The binder, a nanobody, covered a mostly greasy patch on its target, the DUF4325 domain-containing protein from Pseudomonadota, where a strand, the loop after it and neighboring helices came together, with positive charges around the rim. Every structure here was computed, and every shift in binding is a model's judgment of those predicted interfaces; nothing was measured.

Target sequence: MHIFIKDLVGANALTMTDGQKVFDAIHPNLKRDEAVILDFEGVNIFATPFFNAAVGRLLSDLSSDVLRDRLIFRNLSPLGSSVLRRVIENAKEYYGSTAAGRKIVDDAIADPHSHR

Starting nanobody, the first working design: QVQLQESGGGLVQAGGSLRLSCAASGSSLDLYQVGWYRQAPGKEREFVAGINVIGSIKYADSVKGRFTISRDNAKNTVYLQMNSLKPEDTAVYYCAVTRRFGIFFRPPGLDEYDYWGQGTQVTVSS

Co-folded model of the target and the binder:
């Protein structure tokens, strides 16, 4: 599955509602262990609510193997990557209270010098 | 089109240090996942270290604690600081880039990289 984000939400990926559209489009495929490519060509502006809804919620539900191997990002700008990194880092704090959530967050934000 | 130029290789005694640089022209490296690879004579090219677009880093087990990857976007350059070098680290070191990344750094297949540098020789004498 190859999703062009601009076609789904336009050039400005800002809102939780737009993030939810992305989540709903990709979550069933990821649950079936099917590959998804999120392509950000033509998307210029990003905000935290978009990525929290689209990607952050996947961290609570999917295994680290699925997230590593099946969810691929393309053409994400430096602005978009900065916002996404913040979302992933915040998710580490939020989901660290459960063993399953901790494993997903640790794998997502792994420090190469950490134990393991 | 991106051109990658490695530098900083050379001859060093065991226990010494080198810093490799991967400088890019033609595009910004902050758009790319970057991997360092090495190839010793008679061996396959192997993953050493990588950093993706969102800052996820991975090291090969053989270099953990000794090597550090970093990115300097102002200089459009990725570095590999190599400390406590061993004769086993002797190889040609290559940097490579791809526009694809996942949430975690995953070394892609070698054919998934868009551009490769020419390589720089590192020789560690005992």
């Amino acid at each position: 599955m190859h999703i062009f984000i601009k076609d789904l939400v336009g050039a400005n990926a800002l809102t939780m509602t737009d993030g939810q559209k992305v989540f709903d489009a990709i979550h069933p495929n990821l649950k079936r262990d099917e590959a998804v490519i999120l392509d950000f060509e033509g998307v210029n502006i990003f905000a935290t609510p978009f990525f929290n809804a689209a990607v952050g919620r996947l961290l609570s539900d999917l295994s680290s193997d699925v997230l590593r191997d099946r969810l691929i990002f393309r053409n994400l700008s430096p602005l978009g990557s900065s916002v996404l990194r913040r979302v992933i880092e915040n998710a580490k704090e939020y989901y660290g209270s459960t063993a399953a959530g901790r494993k997903i967050v640790d794998d997502a934000i792994a420090d190469p010098h950490s134990h393991r | 089109q991106v051109q990658l130029q490695e530098s900083g290789g050379g001859l060093v005694q065991a226990g010494g240090s080198l810093r490799l640089s991967c400088a890019a022209s033609g595009s910004s490296l902050d758009l790319y996942q970057v991997g360092w690879y090495r190839q010793a004579p008679g061996k396959e090219r192997e993953f050493v270290a990588g950093i993706n677009v969102i800052g996820s880093i991975k090291y090969a087990d053989s270099v953990k604690g000794r090597f550090t990857i970093s990115r300097d976007n102002a200089k459009n350059t990725v570095y590999l600081q190599m400390n406590s070098l061993k004769p086993e680290d002797t190889a040609v070191y290559y940097c490579a880039v791809t526009r694809r990344f996942g949430i975690f750094f995953r070394p892609p297949g070698l054919d998934e990289y868009d551009y490769w540098g020419q390589g720089t020789q590192v020789t560690v004498s005992s």

Residues are numbered sequentially along each chain, not by an antibody scheme. In the starting design, CDR3 did most of the work. The binder's Phe101 paired backbone to backbone with the target's Phe73 and packed against Phe73, Leu76 and Leu84. Ile103 and Phe104 lay nearby, the first on Phe73 and Ile88, the second on Ser64, Arg68 and Ala108. Arg100 sat close to the target's Arg74, like charge facing like. CDR2 added Ile54, against Ser81, Leu84 and Arg85, and CDR1 rested on Pro78.

## F101L

The swap F101L, in CDR3, was set against the working design, and the predicted advantage went to the working design by a wide margin. Phe101 had filled the space between the target's Phe73, Leu76 and Leu84. The model could not place the leucine version reliably, so its contacts could not be read. Leucine is greasy too, but smaller and without a ring, which may be why it fell short. The starting design stayed in place.

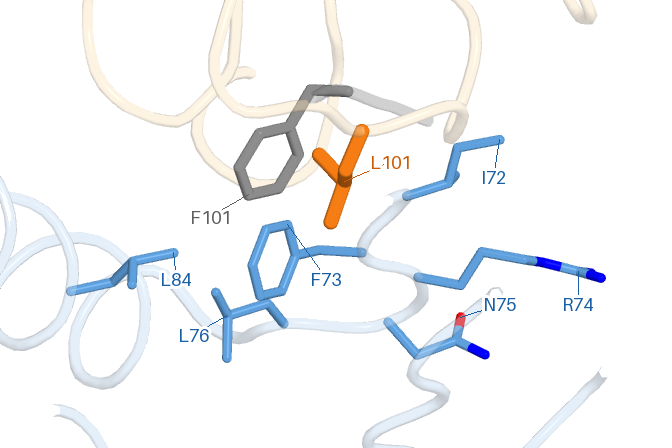
Close-up of F101L, with the old side chain in gray, the new one in orange and the target's Ile72, Phe73, Arg74, Asn75, Leu76 and Leu84 in blue. In every panel, a dashed line is a polar contact in that particular model; a bond that most other predictions lack is treated as absent in the text.

## I57D

In the presence of I57D, in CDR2, predicted binding appeared essentially unaffected. Ile57 had only grazed the target's Ala110, and Asp57 made no lasting contact. With so little at stake there, even a change from greasy to charged probably had little to disturb. The working design was kept.

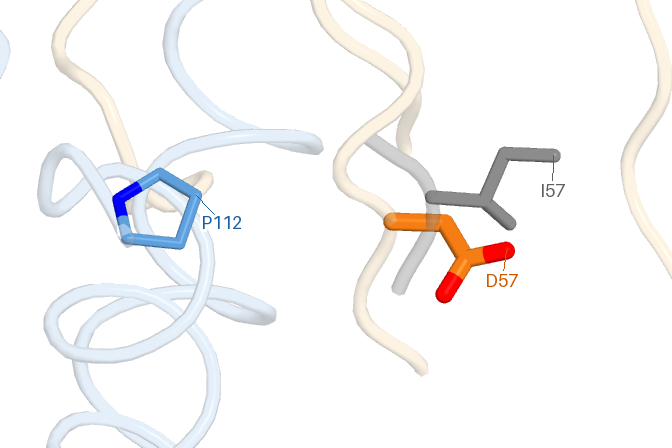
Close-up of I57D near the target's Pro112.

## I54Q

Carrying I54Q, also in CDR2, the binder was predicted to bind far worse than the working design. Ile54 had packed on the target's Ser81, Leu84 and Arg85. With glutamine, no trustworthy arrangement of the complex emerged. A likely reason is polarity: glutamine is a poor replacement for a greasy side chain resting partly on a leucine. The working design did not change.

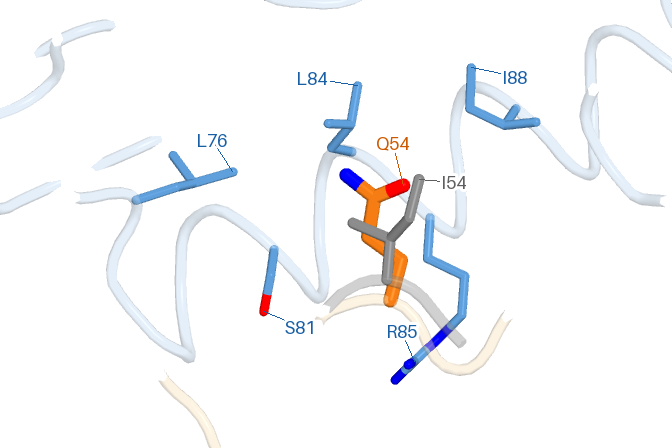
Close-up of I54Q, laid onto the earlier design's pose, with the target's Leu76, Ser81, Leu84, Arg85 and Ile88.

## S56E

S56E, in CDR2, against the working design came out as a predicted tie. Ser56 had made no lasting contact, whereas Glu56 formed a salt bridge with the target's Lys92. Opposite charges explain the new contact, but the contacts do not show why it brought no clear gain. The swap was not carried forward.

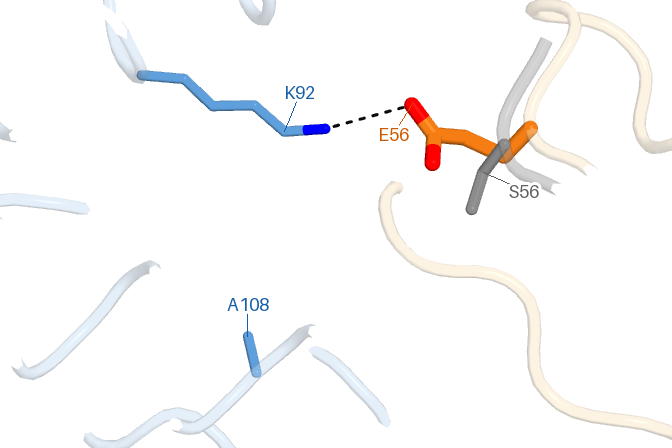
Close-up of S56E with the target's Lys92 and Ala108.

## I54E + K58F

In the presence of I54E + K58F, both in CDR2, predicted binding appeared greatly diminished. Ile54 had its packing on Ser81, Leu84 and Arg85 to lose; Lys58 had no lasting contact with the target. The model gave no dependable placement for the pair. Putting a charge where a greasy side chain had packed may have hurt, but the two swaps were not separated, so neither can be blamed alone. The starting design remained the working design.

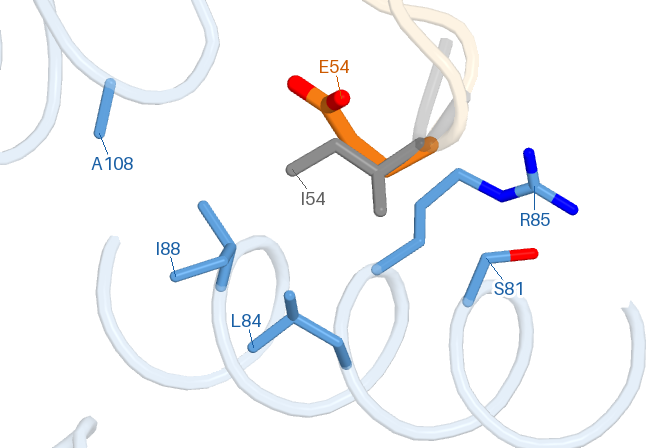
Close-up of I54E, laid onto the earlier design's pose, with the target's Ser81, Leu84, Arg85, Ile88 and Ala108.

## F101G + I103H

Carrying F101G + I103H, both in CDR3, the binder was predicted to bind far worse than the working design. Phe101 had packed on Phe73, Leu76 and Leu84, and Ile103 on Phe73 and Ile88. Glycine has no side chain to fill such a space, and histidine is more polar than isoleucine. Either loss could have mattered, but the pair was tried together and its pose was too uncertain to read. Neither swap was kept.

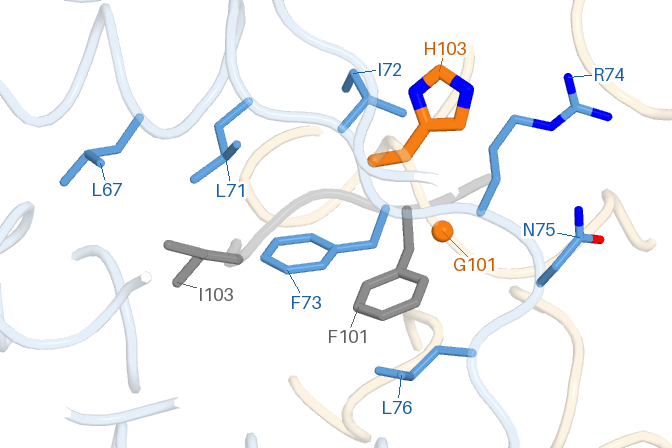
Close-up of F101G and I103H, laid onto the earlier design's pose, with the target's Leu67, Leu71, Ile72, Phe73, Arg74, Asn75 and Leu76.

## R100E

R100E, in CDR3, was compared with the working design, and the predicted advantage went to the variant. Arg100 had packed on the target's Ile72 and Arg74 with its positive charge close to that of Arg74. Glu100 kept both contacts and formed a salt bridge with Arg74. Trading repulsion for attraction is the likely reason for the gain. The design with Glu100 became the working design.

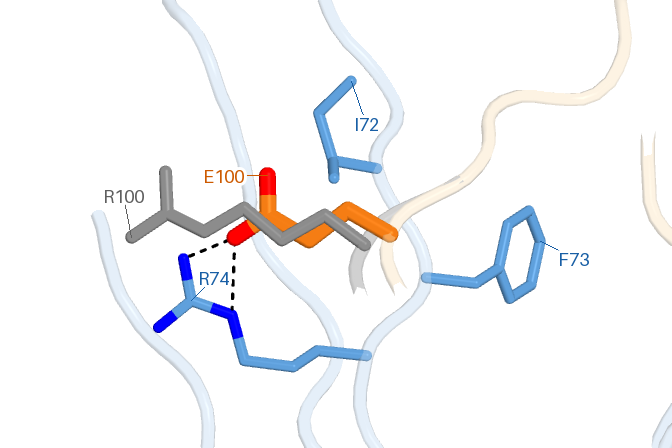
Close-up of R100E with the target's Ile72, Phe73 and Arg74.

## I57T

In the presence of I57T, in CDR2, binding was predicted to be about the same. Neither Ile57 nor Thr57 held a steady contact with the target. Nearby, the binder's Ile54 lost its packing on Leu84, though this did not show in the outcome. Position 57 probably lay too far out of the interface for its side chain to count for much. The working design still carried only R100E.

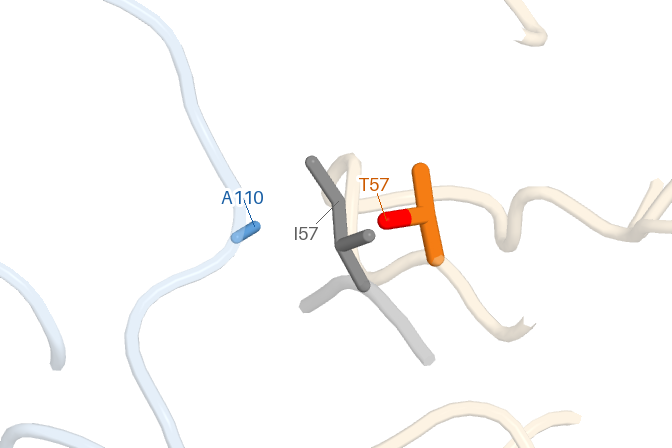
Close-up of I57T near the target's Ala110.

## R106W

Carrying R106W, late in CDR3, the binder was predicted to bind worse than the working design. Arg106 had lightly touched the target's Arg68, Asp69 and Ile72, while Trp106 packed on Arg68 alone. Tryptophan brought bulk but no charge, so losing a positive group near Asp69 may have cost something. Arg106 was retained.

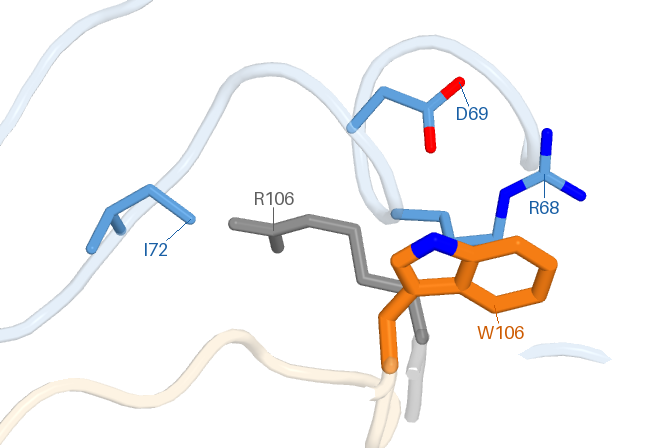
Close-up of R106W with the target's Arg68, Asp69 and Ile72.

## L31Y

L31Y, in CDR1, was judged against the working design, with the predicted advantage to the variant. Leu31 had packed only on the target's Pro78; Tyr31 reached Leu76, Ser77 and Pro78. Its larger aromatic ring plausibly covered more of this surface. Elsewhere, Val53 gained packing on Ser81 and Arg99 a backbone pairing with Asn75. The working design now carried R100E and L31Y.

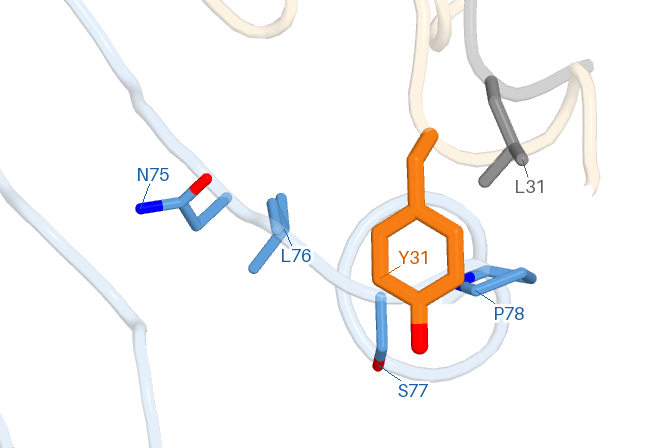
Close-up of L31Y with the target's Asn75, Leu76, Ser77 and Pro78.

## I103Y

In the presence of I103Y, in CDR3, predicted binding appeared sharply diminished. Ile103 had packed on Phe73 and Ile88. Tyr103 touched those and also Val55, Leu59, Leu67 and Leu71, so its own contacts do not explain the result. Tyrosine's extra size and its hydroxyl may have suited these greasy surroundings poorly. Farther off, Val53 and Arg99 lost their backbone hydrogen bonds to the target. Ile103 stayed.

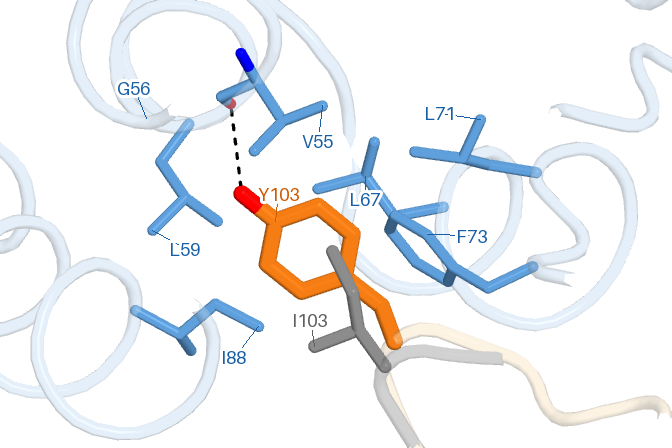
Close-up of I103Y with the target's Val55, Gly56, Leu59, Leu67, Leu71, Phe73 and Ile88.

## Y31R

Carrying Y31R, in CDR1, the binder was predicted to bind worse than the working design. Tyr31 had packed on Leu76, Ser77 and Pro78, but Arg31 held only Ser77. The backbone hydrogen bonds from Val53 to Arg85 and between Arg99 and Asn75 also disappeared. Arginine is long but has no aromatic ring to lay on this surface, a plausible reason for the loss. Tyr31 was kept.

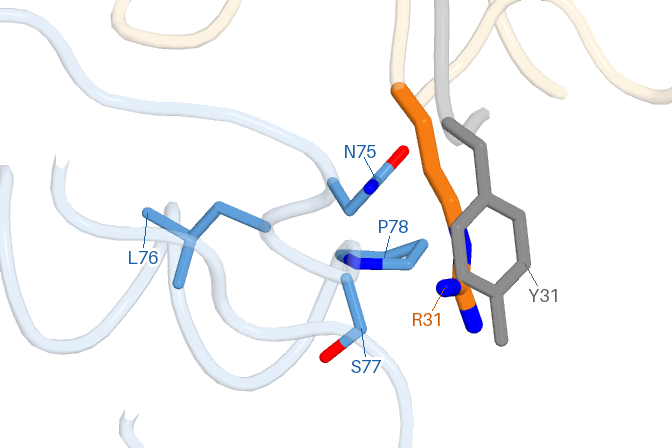
Close-up of Y31R with the target's Asn75, Leu76, Ser77 and Pro78.

## E100I

E100I, in CDR3, met the working design, and the predicted advantage lay with the working design. Glu100 had packed on Ile72 and Arg74 and bridged to Arg74; Ile100 kept only the packing on Arg74. An uncharged side chain cannot form that salt bridge, which probably accounts for the loss. Glu100 stayed.

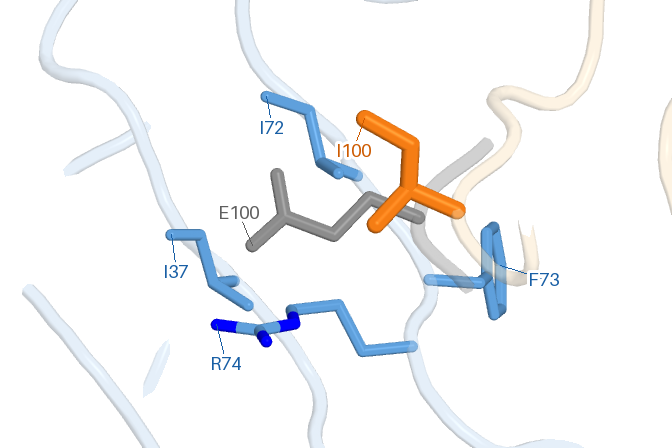
Close-up of E100I with the target's Ile37, Ile72, Phe73 and Arg74.

## E100D

In the presence of E100D, at the same CDR3 position, predicted binding appeared all but unchanged. Asp100 kept the packing on Ile72 and Arg74 and the salt bridge with Arg74. The shared negative charge likely explains the similarity, even though Val53 and Arg99 lost contacts elsewhere. The working design kept its glutamate.

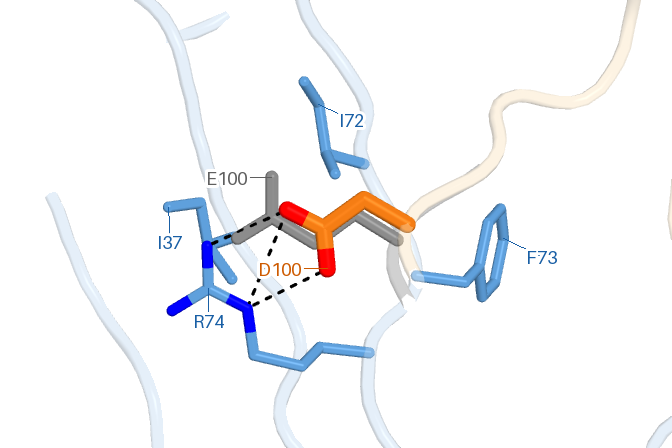
Close-up of E100D with the target's Ile37, Ile72, Phe73 and Arg74.

## G102S + P107V

Carrying G102S + P107V, both in CDR3, the binder was predicted to bind far better than the working design. Gly102 had only brushed Leu71 and Phe73. The Ser102 side chain hydrogen-bonded to the target's backbone at Arg68 and Leu71 and packed on Arg68. Position 107 made no steady contact before or after. Ile103 also gained packing on Leu59 and Leu67, and Phe104 on Leu67. Serine's small polar group may have helped, but the swaps were never tested apart. Both joined R100E and L31Y in the working design.

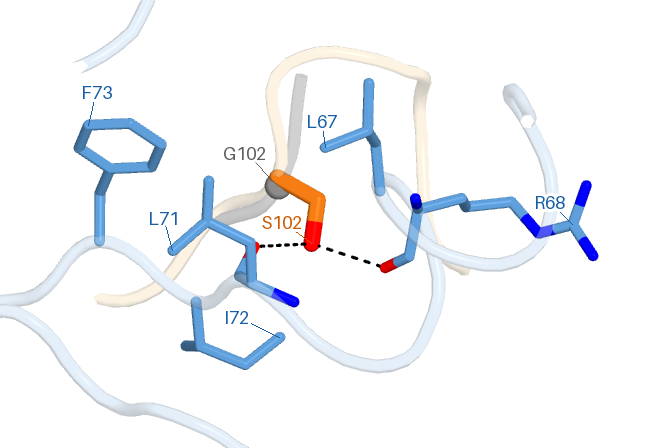
Close-up of G102S with the target's Leu67, Arg68, Leu71, Ile72 and Phe73.

## Y31R, on the updated design

Y31R, in CDR1, was tried again on the new background, and the predicted advantage again went to the working design. Tyr31 had packed on Ser77 and Pro78, and Arg31 touched the same two residues, so the contact list does not explain the drop. Loss of the aromatic ring remains a plausible reason. Tyr31 was retained.

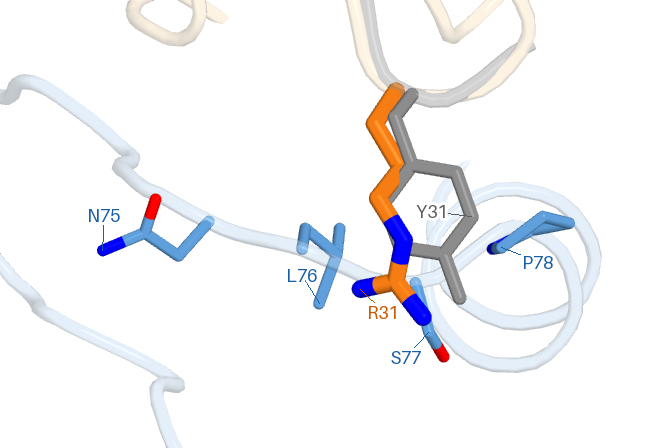
Close-up of Y31R on the updated design, with the target's Asn75, Leu76, Ser77 and Pro78.

## The final design

The best design overall carried L31Y + R100E + G102S + P107V, and was predicted to bind far better than the start.

Final nanobody sequence: QVQLQESGGGLVQAGGSLRLSCAASGSSLDYYQVGWYRQAPGKEREFVAGINVIGSIKYADSVKGRFTISRDNAKNTVYLQMNSLKPEDTAVYYCAVTREFSIFFRVPGLDEYDYWGQGTQVTVSS

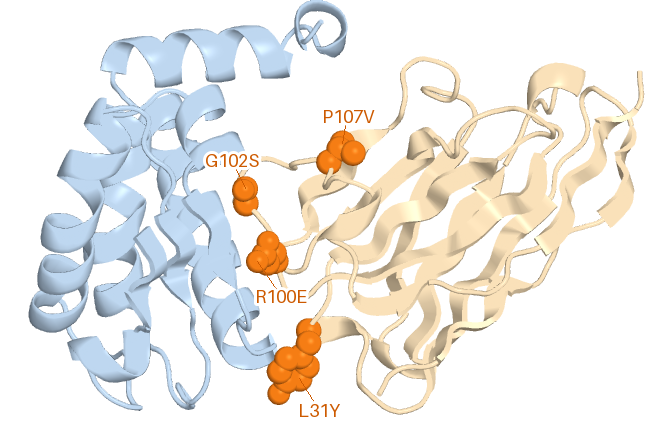
The whole final complex, with the target in pale blue, the binder in pale orange and the side chains that differ from the start as orange spheres.

## What this target wants from a binder

The predictions favored a greasy CDR3 core. Phenylalanine at 101, against Phe73, Leu76 and Leu84, was the clearest requirement, since leucine alone was predicted to do far worse. Isoleucine suited 103, where tyrosine fared badly despite touching more of the target. In CDR2, isoleucine was favored at 54; glutamine there was strongly disfavored, and glutamate did no better in a paired test.

Beside Arg74, position 100 called for a negative charge: glutamate and aspartate looked equivalent, while arginine and isoleucine looked worse. Position 31 favored an aromatic tyrosine near Ser77 and Pro78 over leucine or arginine. At 106, arginine was preferred to tryptophan. Serine at 102 is worth keeping for its hydrogen bonds to the target's backbone, although its share of the gain cannot be separated from that of valine at 107.

Positions 56 and 57 offered little: even a new salt bridge to Lys92 brought no clear predicted benefit. What the predictions advised against was polar or shrunken side chains in the greasy center, positive charge beside Arg74, and trust in contact number alone.